# Designing an antibody against indole-3-glycerol phosphate synthase

The target is indole-3-glycerol phosphate synthase (trpC) from Aeropyrum pernix.

Target sequence: MRDSFLQKAIASAKDRTSLLEEIAGNCSPKPGRPSLSSSIREWVYRVGGAVIAEYKRCSPSAGAISTLDPVSYVQATRDASAAYSVLTEPNWFCGSIELIPYFARYKPVLAKDFIVSETQIRIAACMGASAALLIMEALTPRELQELAAAASRYGVEVLVETPDASHAVEASRLAPGSIIGVNSRDLKTLRVDYEAMLREVSKAREQLPGEVILVAESGIDSPDKALKAFKAGAQAILVGTAFMKNPQLREKILAELLQIP

Starting antibody Fv, numbered sequentially along each chain: VH: EVQLVQSGAEVKKPGESLKISCKGSGYSFTSYWIEWVRQMPGKGLEWMGEIDPSDSYTKYEKNFKGQVTISADKSISTAYLQWSSLKASDTAMYYCARGYYWDLSPKYAFDIWGQGTLVTVSS VL: EIVLTQSPGTLSLSPGERATLSCRSSQSLVHSDSNTYLHWYQQKPGQAPRLLIYKVSNRDSGIPDRFSGSGSGTDFTLTISRLEPEDFAVYYCMQGTHYPLTFGGGTKVEIK

Computed backbone of the complex, before any changes:
């Protein structure tokens, strides 16, 4: 009867995949795509944390967020960013897989979509993506394992987005070698739970091997929140709306993050 | 008419169990979350937690987690708030309210409220 | 946890006067989707709360236009342009941006 936003997004992704298979067919992953994990580790070594800058033009709740073009966004963010997260979902986030090349020439790109088929991963890699998002709550354990294996065959790293520490530990077991994200937004209600995210990052850091990269996602809209996420044990943060909406705040956040002890 | 009708007032002793109800009518019950709000005598409003009646997914405020149980029976359009062992400090008015509705422009406001259930716990 | 501080605690006014109620948040209520989920409820004696204003400034269906909301970020205001006798009540702000959901302490509007 009721469909959550996540369920509607999954159904849309299945429909889009069928069309993508008809159109893209035979493309091969681009050679020489940089490693997302290596870039994150380099930034952690150099400055104590990494920023994944997200390009997001729209959201399900607000519609249009910003008209900032990809070239202008890259110019403002590339010197302080370890990587880009690029929305490719067209219906609610105003994304496109064609956006990937604008970012991939400068930094590793995470293709951010509701990924339900290996065709989506292959086509993202054709466009230059270094990694793909898998949403643990959108997939069965078997589906997660199969998509992670497919990503490996295409030379694509995986970021698994999880709601809490117990799911983060399970995701690391199901998809060994993956980057693990902890999301501060409840995917059913779209409400932010930043304090819960901090607690769950800390719990996950305690339970996961040190070499597993943890990413704190959503709700990071200030330098203080960014620093607290790193202190809780995240190696990287993913920042979107704050960078898209407010140039003064964007500049301030990036300046503070470059100085993380 | 869209409404939430709660079960009647309760007078209980410490240690007793209690289950109060909130029945929705006039709308698709499983399309909206049900919120529970406590109001202690002479005090303000406190959010206790919520449930999605379609799949019984729940979220609790930290001080109520483990102290109460929120549940729903979607076949009779009813949500419940339950104590296994009441305390005198549970004396309060308890409201249910209709909350989140998934769409592209959510309000996150409580637009329909039940009339309240007064729970009195005393020796 | 987000603390909402309402002021004044009590507001004693005559019918026809303008009422201005304040709600201040300990953190920004701007959601990552760019919306601000700050709401106002009215509770008359012996009754359940009633939604007045949602998302800062939107009146709920059937709410008279003498009620208006404004503000941004952390500072919010409910204004009643001309008090009617039926406006005697306690007014609560609530935020829906962050878990846990929290209410302000309330402002009691009483007729002098």
């Amino acid at each position: 009867m009721r469909d959550s936003f996540l369920q509607k997004a999954i159904a849309s992704a299945k429909d889009r995949t069928s069309l993508l298979e008809e159109i893209a067919g035979n493309c091969s992953p681009k050679p020489g795509r940089p490693s997302l994990s290596s870039s994150i580790r380099e930034w952690v070594y150099r400055v104590g944390g990494a920023v994944i800058a997200e390009y997001k033009r729209c959201s399900p709740s607000a519609g249009a967020i910003s008209t900032l073009d990809p070239v202008s966004y890259v110019q403002a963010t590339r010197d302080a960013s370890a990587a880009y997260s690029v929305l490719t979902e067209p219906n609610w986030f105003c994304g496109s897989i064609e956006l990937i090349p604008y970012f991939a020439r400068y930094k590793p790109v995470l293709a951010k979509d509701f990924i339900v088929s290996e065709t989506q991963i292959r086509i993202a890699a054709c466009m230059g993506a270094s990694a793909a998002l898998l949403i643990m709550e959108a997939l069965t354990p078997r589906e997660l394992q199969e998509l992670a294996a497919a990503a490996s065959r295409y030379g694509v790293e995986v970021l698994v987005e999880t709601p809490d520490a117990s799911h983060a530990v399970e995701a690391s077991r199901l998809a060994p070698g993956s980057i693990i994200g902890v999301n501060s937004r409840d995917l059913k209600t779209l409400r932010v739970d930043y304090e819960a995210m901090l607690r769950e990052v800390s719990k996950a850091r305690e339970q996961l091997p040190g070499e597993v990269i943890l990413v704190a996602e959503s709700g990071i809209d200030s330098p203080d929140k960014a620093l607290k996420a790193f202190k809780a044990g995240a190696q990287a943060i993913l920042v979107g709306t704050a960078f898209m909406k407010n140039p003064q705040l964007r500049e301030k956040i990036l300046a503070e993050l470059l100085q993380i002890p | 008419e869209v409404q939430l009708v709660q079960s009647g007032a309760e007078v209980k002793k410490p240690g007793e169990s209690l289950k109060i109800s909130c029945k929705g009518s006039g709308y698709s019950f499983t399309s909206y979350w049900i919120e529970w709000v406590r109001q202690m005598p002479g005090k303000g409003l406190e959010w206790m937690g919520e449930i999605d009646p379609s799949d019984s997914y729940t979220k609790y405020e930290k001080n109520f987690k483990g102290q109460v149980t929120i549940s729903a029976d979607k076949s009779i359009s009813t949500a419940y708030l339950q104590w296994s062992s009441l305390k005198a400090s549970d004396t309060a008015m308890y409201y249910c309210a209709r909350g989140y509705y998934w769409d592209l422009s959510p309000k996150y406001a409580f637009d329909i409220w039940g009339q309240g259930t007064l729970v009195t716990v005393s020796s | 946890e987000i603390v909402l501080t309402q002021s004044p605690g009590t507001l004693s006014l005559s019918p026809g006067e303008r009422a201005t109620l304040s709600c201040r948040s300990s953190q920004s209520l701007v959601h990552s989707d760019s919306n601000t989920y700050l709401h106002w409820y009215q509770q008359k004696p012996g009754q359940a709360p009633r939604l007045l204003i949602y998302k800062v400034s939107n009146r709920d269906s059937g709410i008279p236009d003498r009620f208006s909301g404004s503000g941004s970020g952390t500072d919010f205001t409910l204004t009643i342009s001309r008090l009617e006798p039926e406006d005697f009540a306690v007014y609560y702000c609530m935020q829906g941006t962050h878990y846990p959901l929290t209410f302000g302490g309330g402002t009691k509007v009483e007729i002098k």

All structures and outcomes here are computed predictions, not assay measurements.

## Round 1

What does VH Y100P + VL S32D + VL K55E do? These sites, in CDR-H3, CDR-L1 and CDR-L2, have no assignable contacts, because the starting antibody cannot be placed reliably on the target.

Prediction: Predicted binding stays just as poor. No dependable interface emerges, and the starting design is retained.

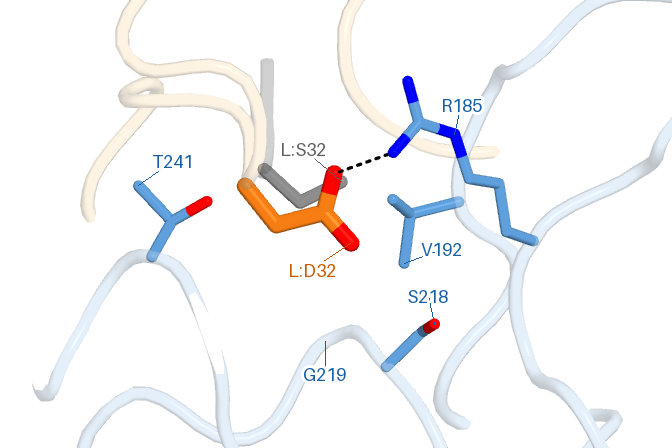
VL S32D near target Arg185, Val192 and Thr241, with the old side chain gray, the new one orange and target residues blue. Here and below, any dashes link polar atoms that lie close in one sampled model; the text counts only contacts that most of the models share.

## Round 2

What about VH Y57W + VL S32D, pairing a larger CDR-H2 ring with the same CDR-L1 aspartate?

Prediction: This is an equally poor predicted binder. Its placement remains uncertain, and neither mutation is kept.

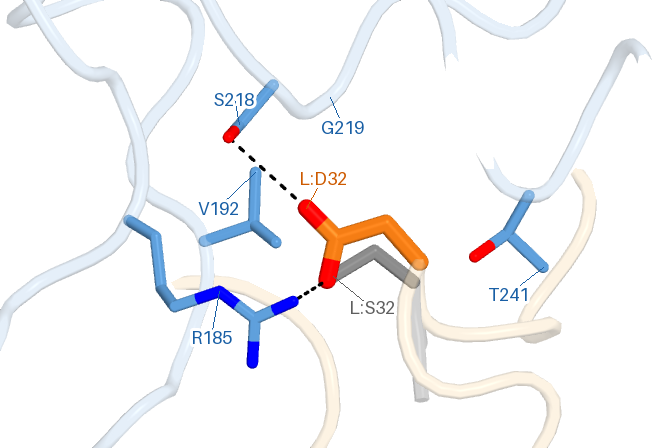
VL S32D with target Arg185, Val192, Ser218, Gly219 and Thr241.

## Round 3

How does VL D33E fare, lengthening an acidic CDR-L1 side chain by one carbon?

Prediction: It comes out level with the start, still without a reliable pose, and is set aside.

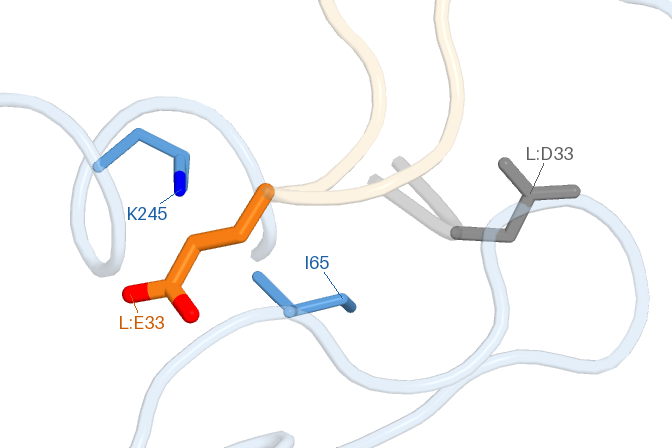
VL D33E near target Ile65 and Lys245, with the old binder overlaid on the new pose.

## Round 4

What follows from VH L104S + VL S32D + VL S34E + VL T97Y? These put a small polar residue in CDR-H3, two acids in CDR-L1 and a ring in CDR-L3 of the starting antibody.

Prediction: Predicted binding is far stronger, making this the best design so far. VL Asp32 forms salt bridges with target Lys56 and Arg185, despite lying near target Glu54. VL Glu34 pairs with target Lys245 and hydrogen-bonds to the target's Ser66 backbone. VL Tyr97 packs against target Arg191 and Val192, with hydrogen bonds to target Arg185 and the backbone of Leu190 and Val192. VH Ser104 only grazes the target. The acids and tyrosine plausibly suit this basic surface, though their contributions are not separated.

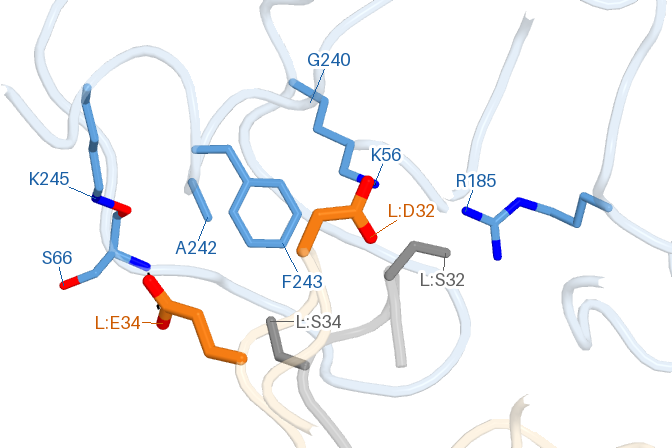
VL S32D + VL S34E with target residues including Lys56, Ser66, Arg185 and Lys245.

## Round 5

In CDR-L1, VL His31 hydrogen-bonds to target Arg185, while VL Asp33 bonds to target Ser61 and rests against Ala62. What does VL H31Y + VL D33E change?

Prediction: Predicted affinity hardly moves, and the pair is not kept. VL Tyr31 takes over the contacts with target Ser61 and Ala62 and bonds to Ser59, but VL Glu33 finds no steady partner and VL Asp32 loses both salt bridges. Gains and losses may cancel.

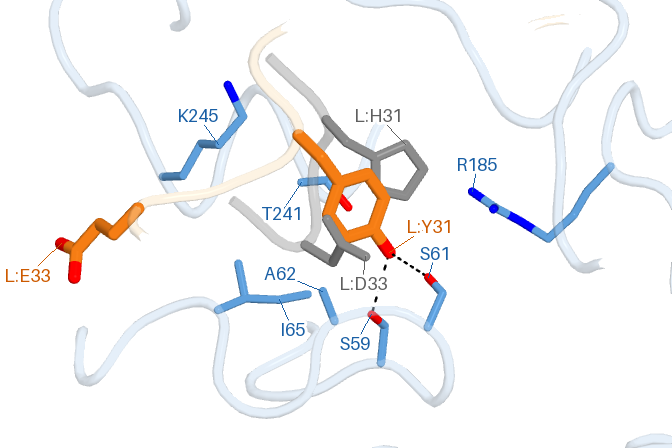
VL H31Y + VL D33E with target residues including Ser59, Ser61, Ala62 and Arg185.

## Round 6

VL Tyr97 engages target Arg185 and the stretch from Leu190 to Val192. What happens with VL Y97K?

Prediction: The variant comes out far behind in the prediction and can no longer be placed reliably, so tyrosine stays. Lysine removes the ring and would bring positive charge near two target arginines, either of which could explain the loss.

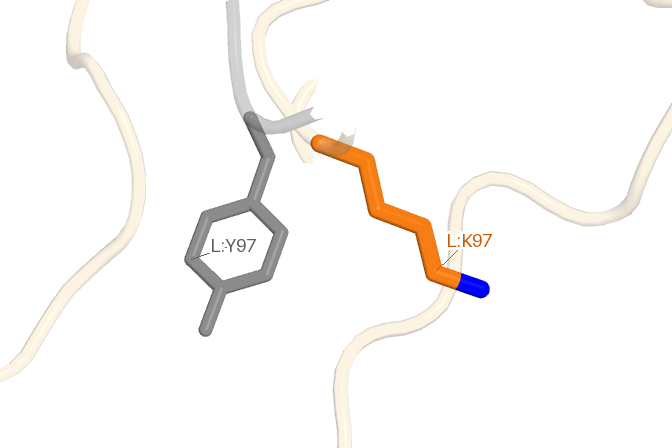
VL Y97K, with the old binder overlaid on the new pose.

## Round 7

With VL Asp33 contacting target Ser61 and Ala62, what does VL D33E do alone?

Prediction: It is predicted to be harmless but brings no gain, and is not adopted. The glutamate only brushes target Lys245, and VL Asp32 loses its salt bridges. VL His31 picks up target Ser61 and Ala62, perhaps compensating.

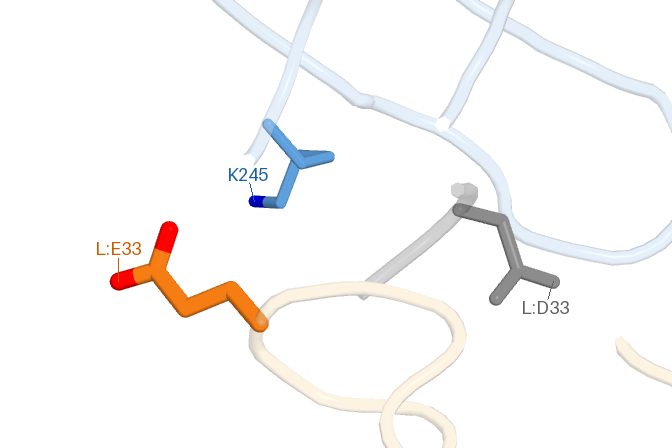
VL D33E near target Lys245, with the old binder overlaid on the new pose.

## Round 8

In CDR-H3, VH Tyr100 lies against target Lys188 and Thr189 and bonds to the Lys188 backbone, while VH Lys107 has no steady target partner. How does VH Y100T + VH K107E fare?

Prediction: Predicted affinity increases greatly, and both mutations carry forward. Neither new residue holds a target contact, so direct interactions do not explain the gain. Elsewhere, VH Tyr57 and Lys59 engage target Asp186, and VH Trp102 meets target Ser61. Less bulk may let the loops resettle, and the charge reversal may suit the basic site.

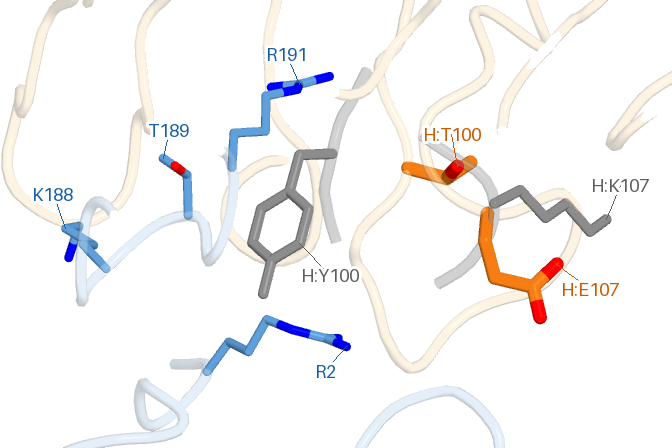
VH Y100T + VH K107E with target Arg2, Lys188, Thr189 and Arg191.

## Round 9

VH Ser54 in CDR-H2 grazes target Met1, and VL His31 now only brushes target Arg185 and Phe243. What comes of VH S54D + VL H31Y?

Prediction: Predicted binding is weaker, and both are dropped. VH Asp54 packs against target Met1 and VL Tyr31 against target Asp221. The cost may lie elsewhere, as VH Asp103 loses a salt bridge to target Lys8 and VH Trp102 leaves target Ser61.

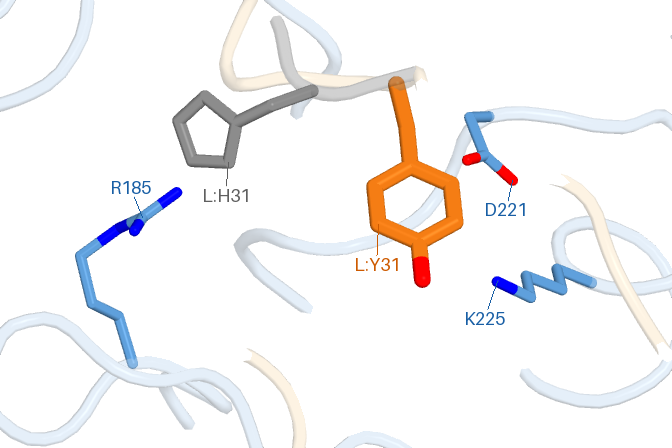
VL H31Y with target Arg185, Asp221 and Lys225.

## Round 10

What does VL L29F + VL H31Y + VL D33E do to CDR-L1? VL Leu29 has no steady target contact, VL His31 has only faint ones, and VL Asp33 meets target Ser61 and Ala62.

Prediction: The trio comes out ahead and becomes the best design so far. VL Tyr31 nestles against target Asp221, Ala242, Lys245 and Asn246, hydrogen-bonding to the last. VL Glu33 forms a salt bridge with target Arg185 and bonds to target Ser59 and, through its backbone, Lys245. These two mutations gave no gain in round 5, so VL Phe29, itself without a steady contact, or the intervening CDR-H3 changes may help position them.

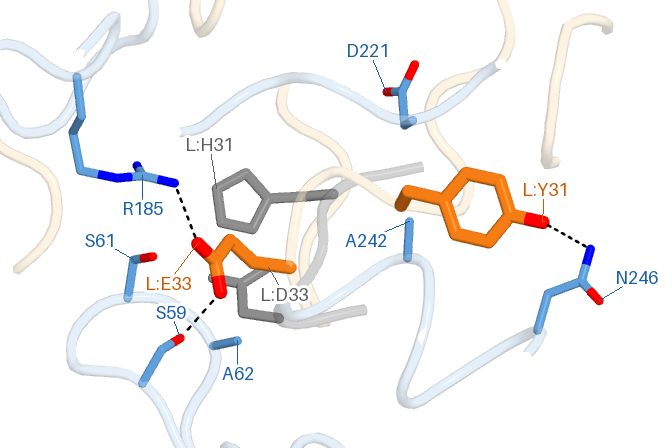
VL D33E + VL H31Y with target residues including Ser59, Arg185, Asp221 and Asn246.

## Round 11

VL Tyr31 sits among those target residues and bonds to Asn246, while VL Asn35 skims target Ser61. What is the effect of VL Y31F + VL N35Y?

Prediction: The result is a poorer predicted binder and is discarded. VL Tyr35 packs against target Ser61 and Ala62, but VL Phe31 retains only target Asp221. The missing hydroxyl is a possible cause, although two residues change together.

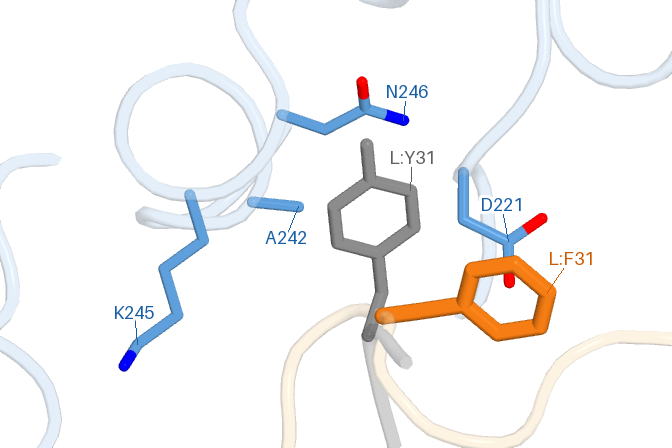
VL Y31F with target Asp221, Ala242, Lys245 and Asn246.

## Round 12

VH Tyr57 contacts target Asp186 and Lys188, VL Tyr31 bonds to target Asn246, and VL Glu33 pairs with target Arg185. Where does VH Y57H + VL Y31R + VL E33S lead?

Prediction: Predicted affinity decreases sharply, and none is kept. VH His57 preserves the tyrosine's contacts, whereas VL Arg31 shifts to target Ser61 and Ala62 and VL Ser33 has no lasting partner. This suggests the damage lies mainly in CDR-L1, which gives up both aromatic packing and a salt bridge.

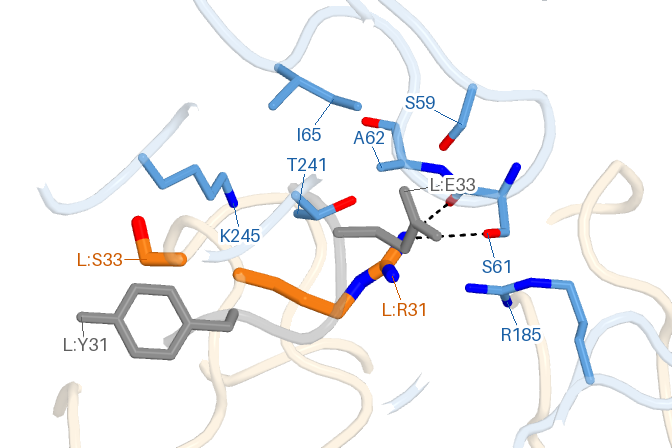
VL Y31R + VL E33S with target residues including Ser61, Ala62, Arg185 and Lys245.

## Round 13

What does VL Y31F do alone, removing just the hydroxyl from the residue that bonds to target Asn246?

Prediction: It is predicted to be harmful, so tyrosine remains. VL Phe31 packs only against target Thr241, and VH Asp52 loses its salt bridge with target Lys188, as it also does in round 11. The hydroxyl probably holds the ring in place, with effects across the interface.

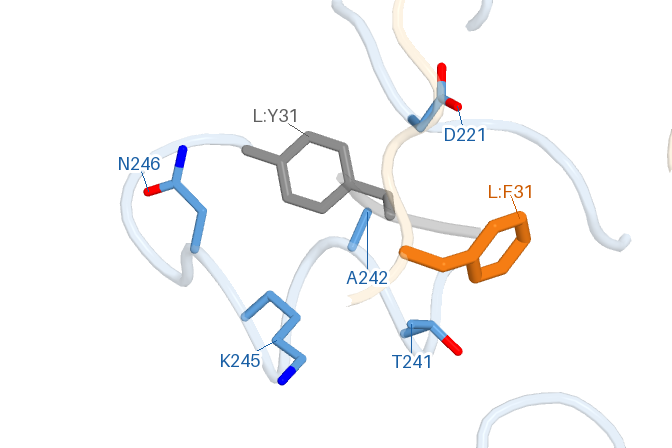
VL Y31F with target Asp221, Thr241, Ala242, Lys245 and Asn246.

## Round 14

VH Ser31 in CDR-H1 lightly touches target Arg2, and VH Ser54 rests on target Met1. How does VH S31D + VH S54D compare?

Prediction: Predicted binding is about the same, and the best design so far stands. The aspartates repeat the serines' contacts without forming a salt bridge to target Arg2, which may be why the added charge achieves little.

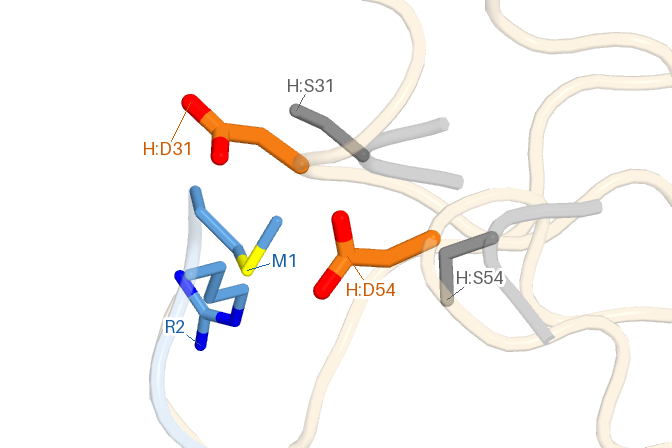
VH S54D + VH S31D with target Met1 and Arg2.

## Round 15

VH Ser54 still lies against target Met1, and VL Glu34 against target Ala62. What happens with VH S54D + VL E34G?

Prediction: The pair is predicted to be helpful, and both are kept. VH Asp54 only grazes target Met1 and Arg2, as VL Gly34 does target Ser61 and Ala62, so these contacts do not explain the gain. Since VH S54D brought no improvement in other pairings, glycine may matter more, perhaps by freeing the loop or easing repulsion within a run of three acids.

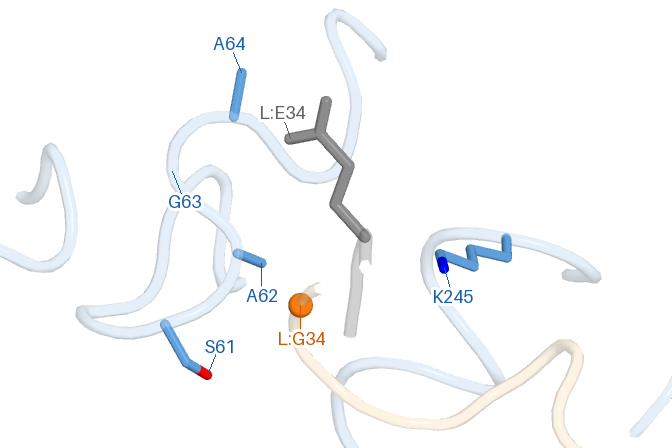
VL E34G with target Ser61, Ala62, Gly63, Ala64 and Lys245.

## Round 16

What does VH Y57E + VH Y108S + VL E33Q do? VH Tyr57 contacts target Asp186 and Lys188, and VH Tyr108 in CDR-H3 bonds to the target's Thr189 backbone and lies against Arg191. VL Glu33 now bridges target Lys56 and Arg185.

Prediction: Predicted binding is far weaker, no dependable pose remains, and all three are rejected. Losing two rings, placing an acid beside target Asp186 and neutralizing a salt-bridging residue could each contribute.

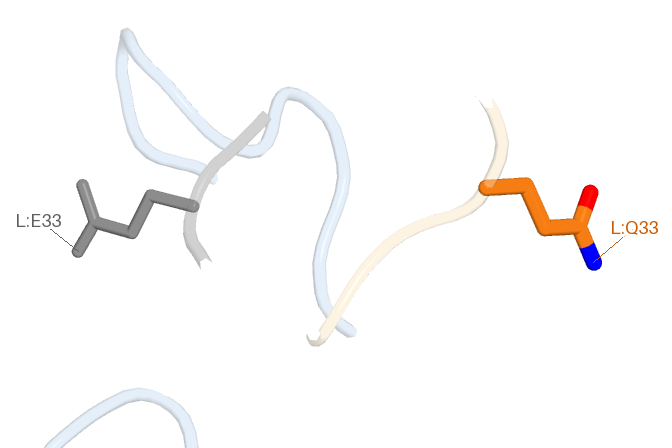
VL E33Q, with the old binder overlaid on the new pose.

## What does this target want from a binder?

The overall best design comes from round 15 and is a far better predicted binder than the start. It carries VH S54D + Y100T + L104S + K107E and VL L29F + H31Y + S32D + D33E + S34G + T97Y.

Final sequence: VH: EVQLVQSGAEVKKPGESLKISCKGSGYSFTSYWIEWVRQMPGKGLEWMGEIDPDDSYTKYEKNFKGQVTISADKSISTAYLQWSSLKASDTAMYYCARGTYWDSSPEYAFDIWGQGTLVTVSS VL: EIVLTQSPGTLSLSPGERATLSCRSSQSFVYDEGNTYLHWYQQKPGQAPRLLIYKVSNRDSGIPDRFSGSGSGTDFTLTISRLEPEDFAVYYCMQGYHYPLTFGGGTKVEIK

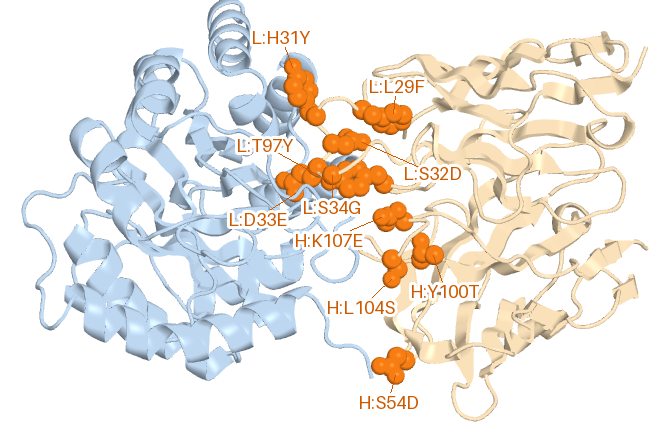
The whole final complex, with the target pale blue, the binder pale orange and side chains that differ from the start as orange spheres.

The predictions favor aromatic and acidic side chains around the target loop from Arg185 to Asp193. VL Tyr97 and Tyr99 and VH Trp33, Tyr57, Trp102 and Tyr108 supply packing. VH Glu50 pairs with target Arg191, and VH Asp52 and Asp55 with target Lys188, while the basic VH Lys59 meets target Asp186.

In CDR-L1, they favor tyrosine at VL 31, reaching target Asn246, and glutamate at VL 33, reaching target Lys56 and Arg185. That preference depends on the surroundings: the favored combinations include VL Phe29 and Gly34 and VH Thr100 and Glu107, which make little or no target contact themselves.

The predictions argue against lysine at VL 97, removing the hydroxyl at VL 31, and combinations that replace interface tyrosines while taking the charge from VL 33.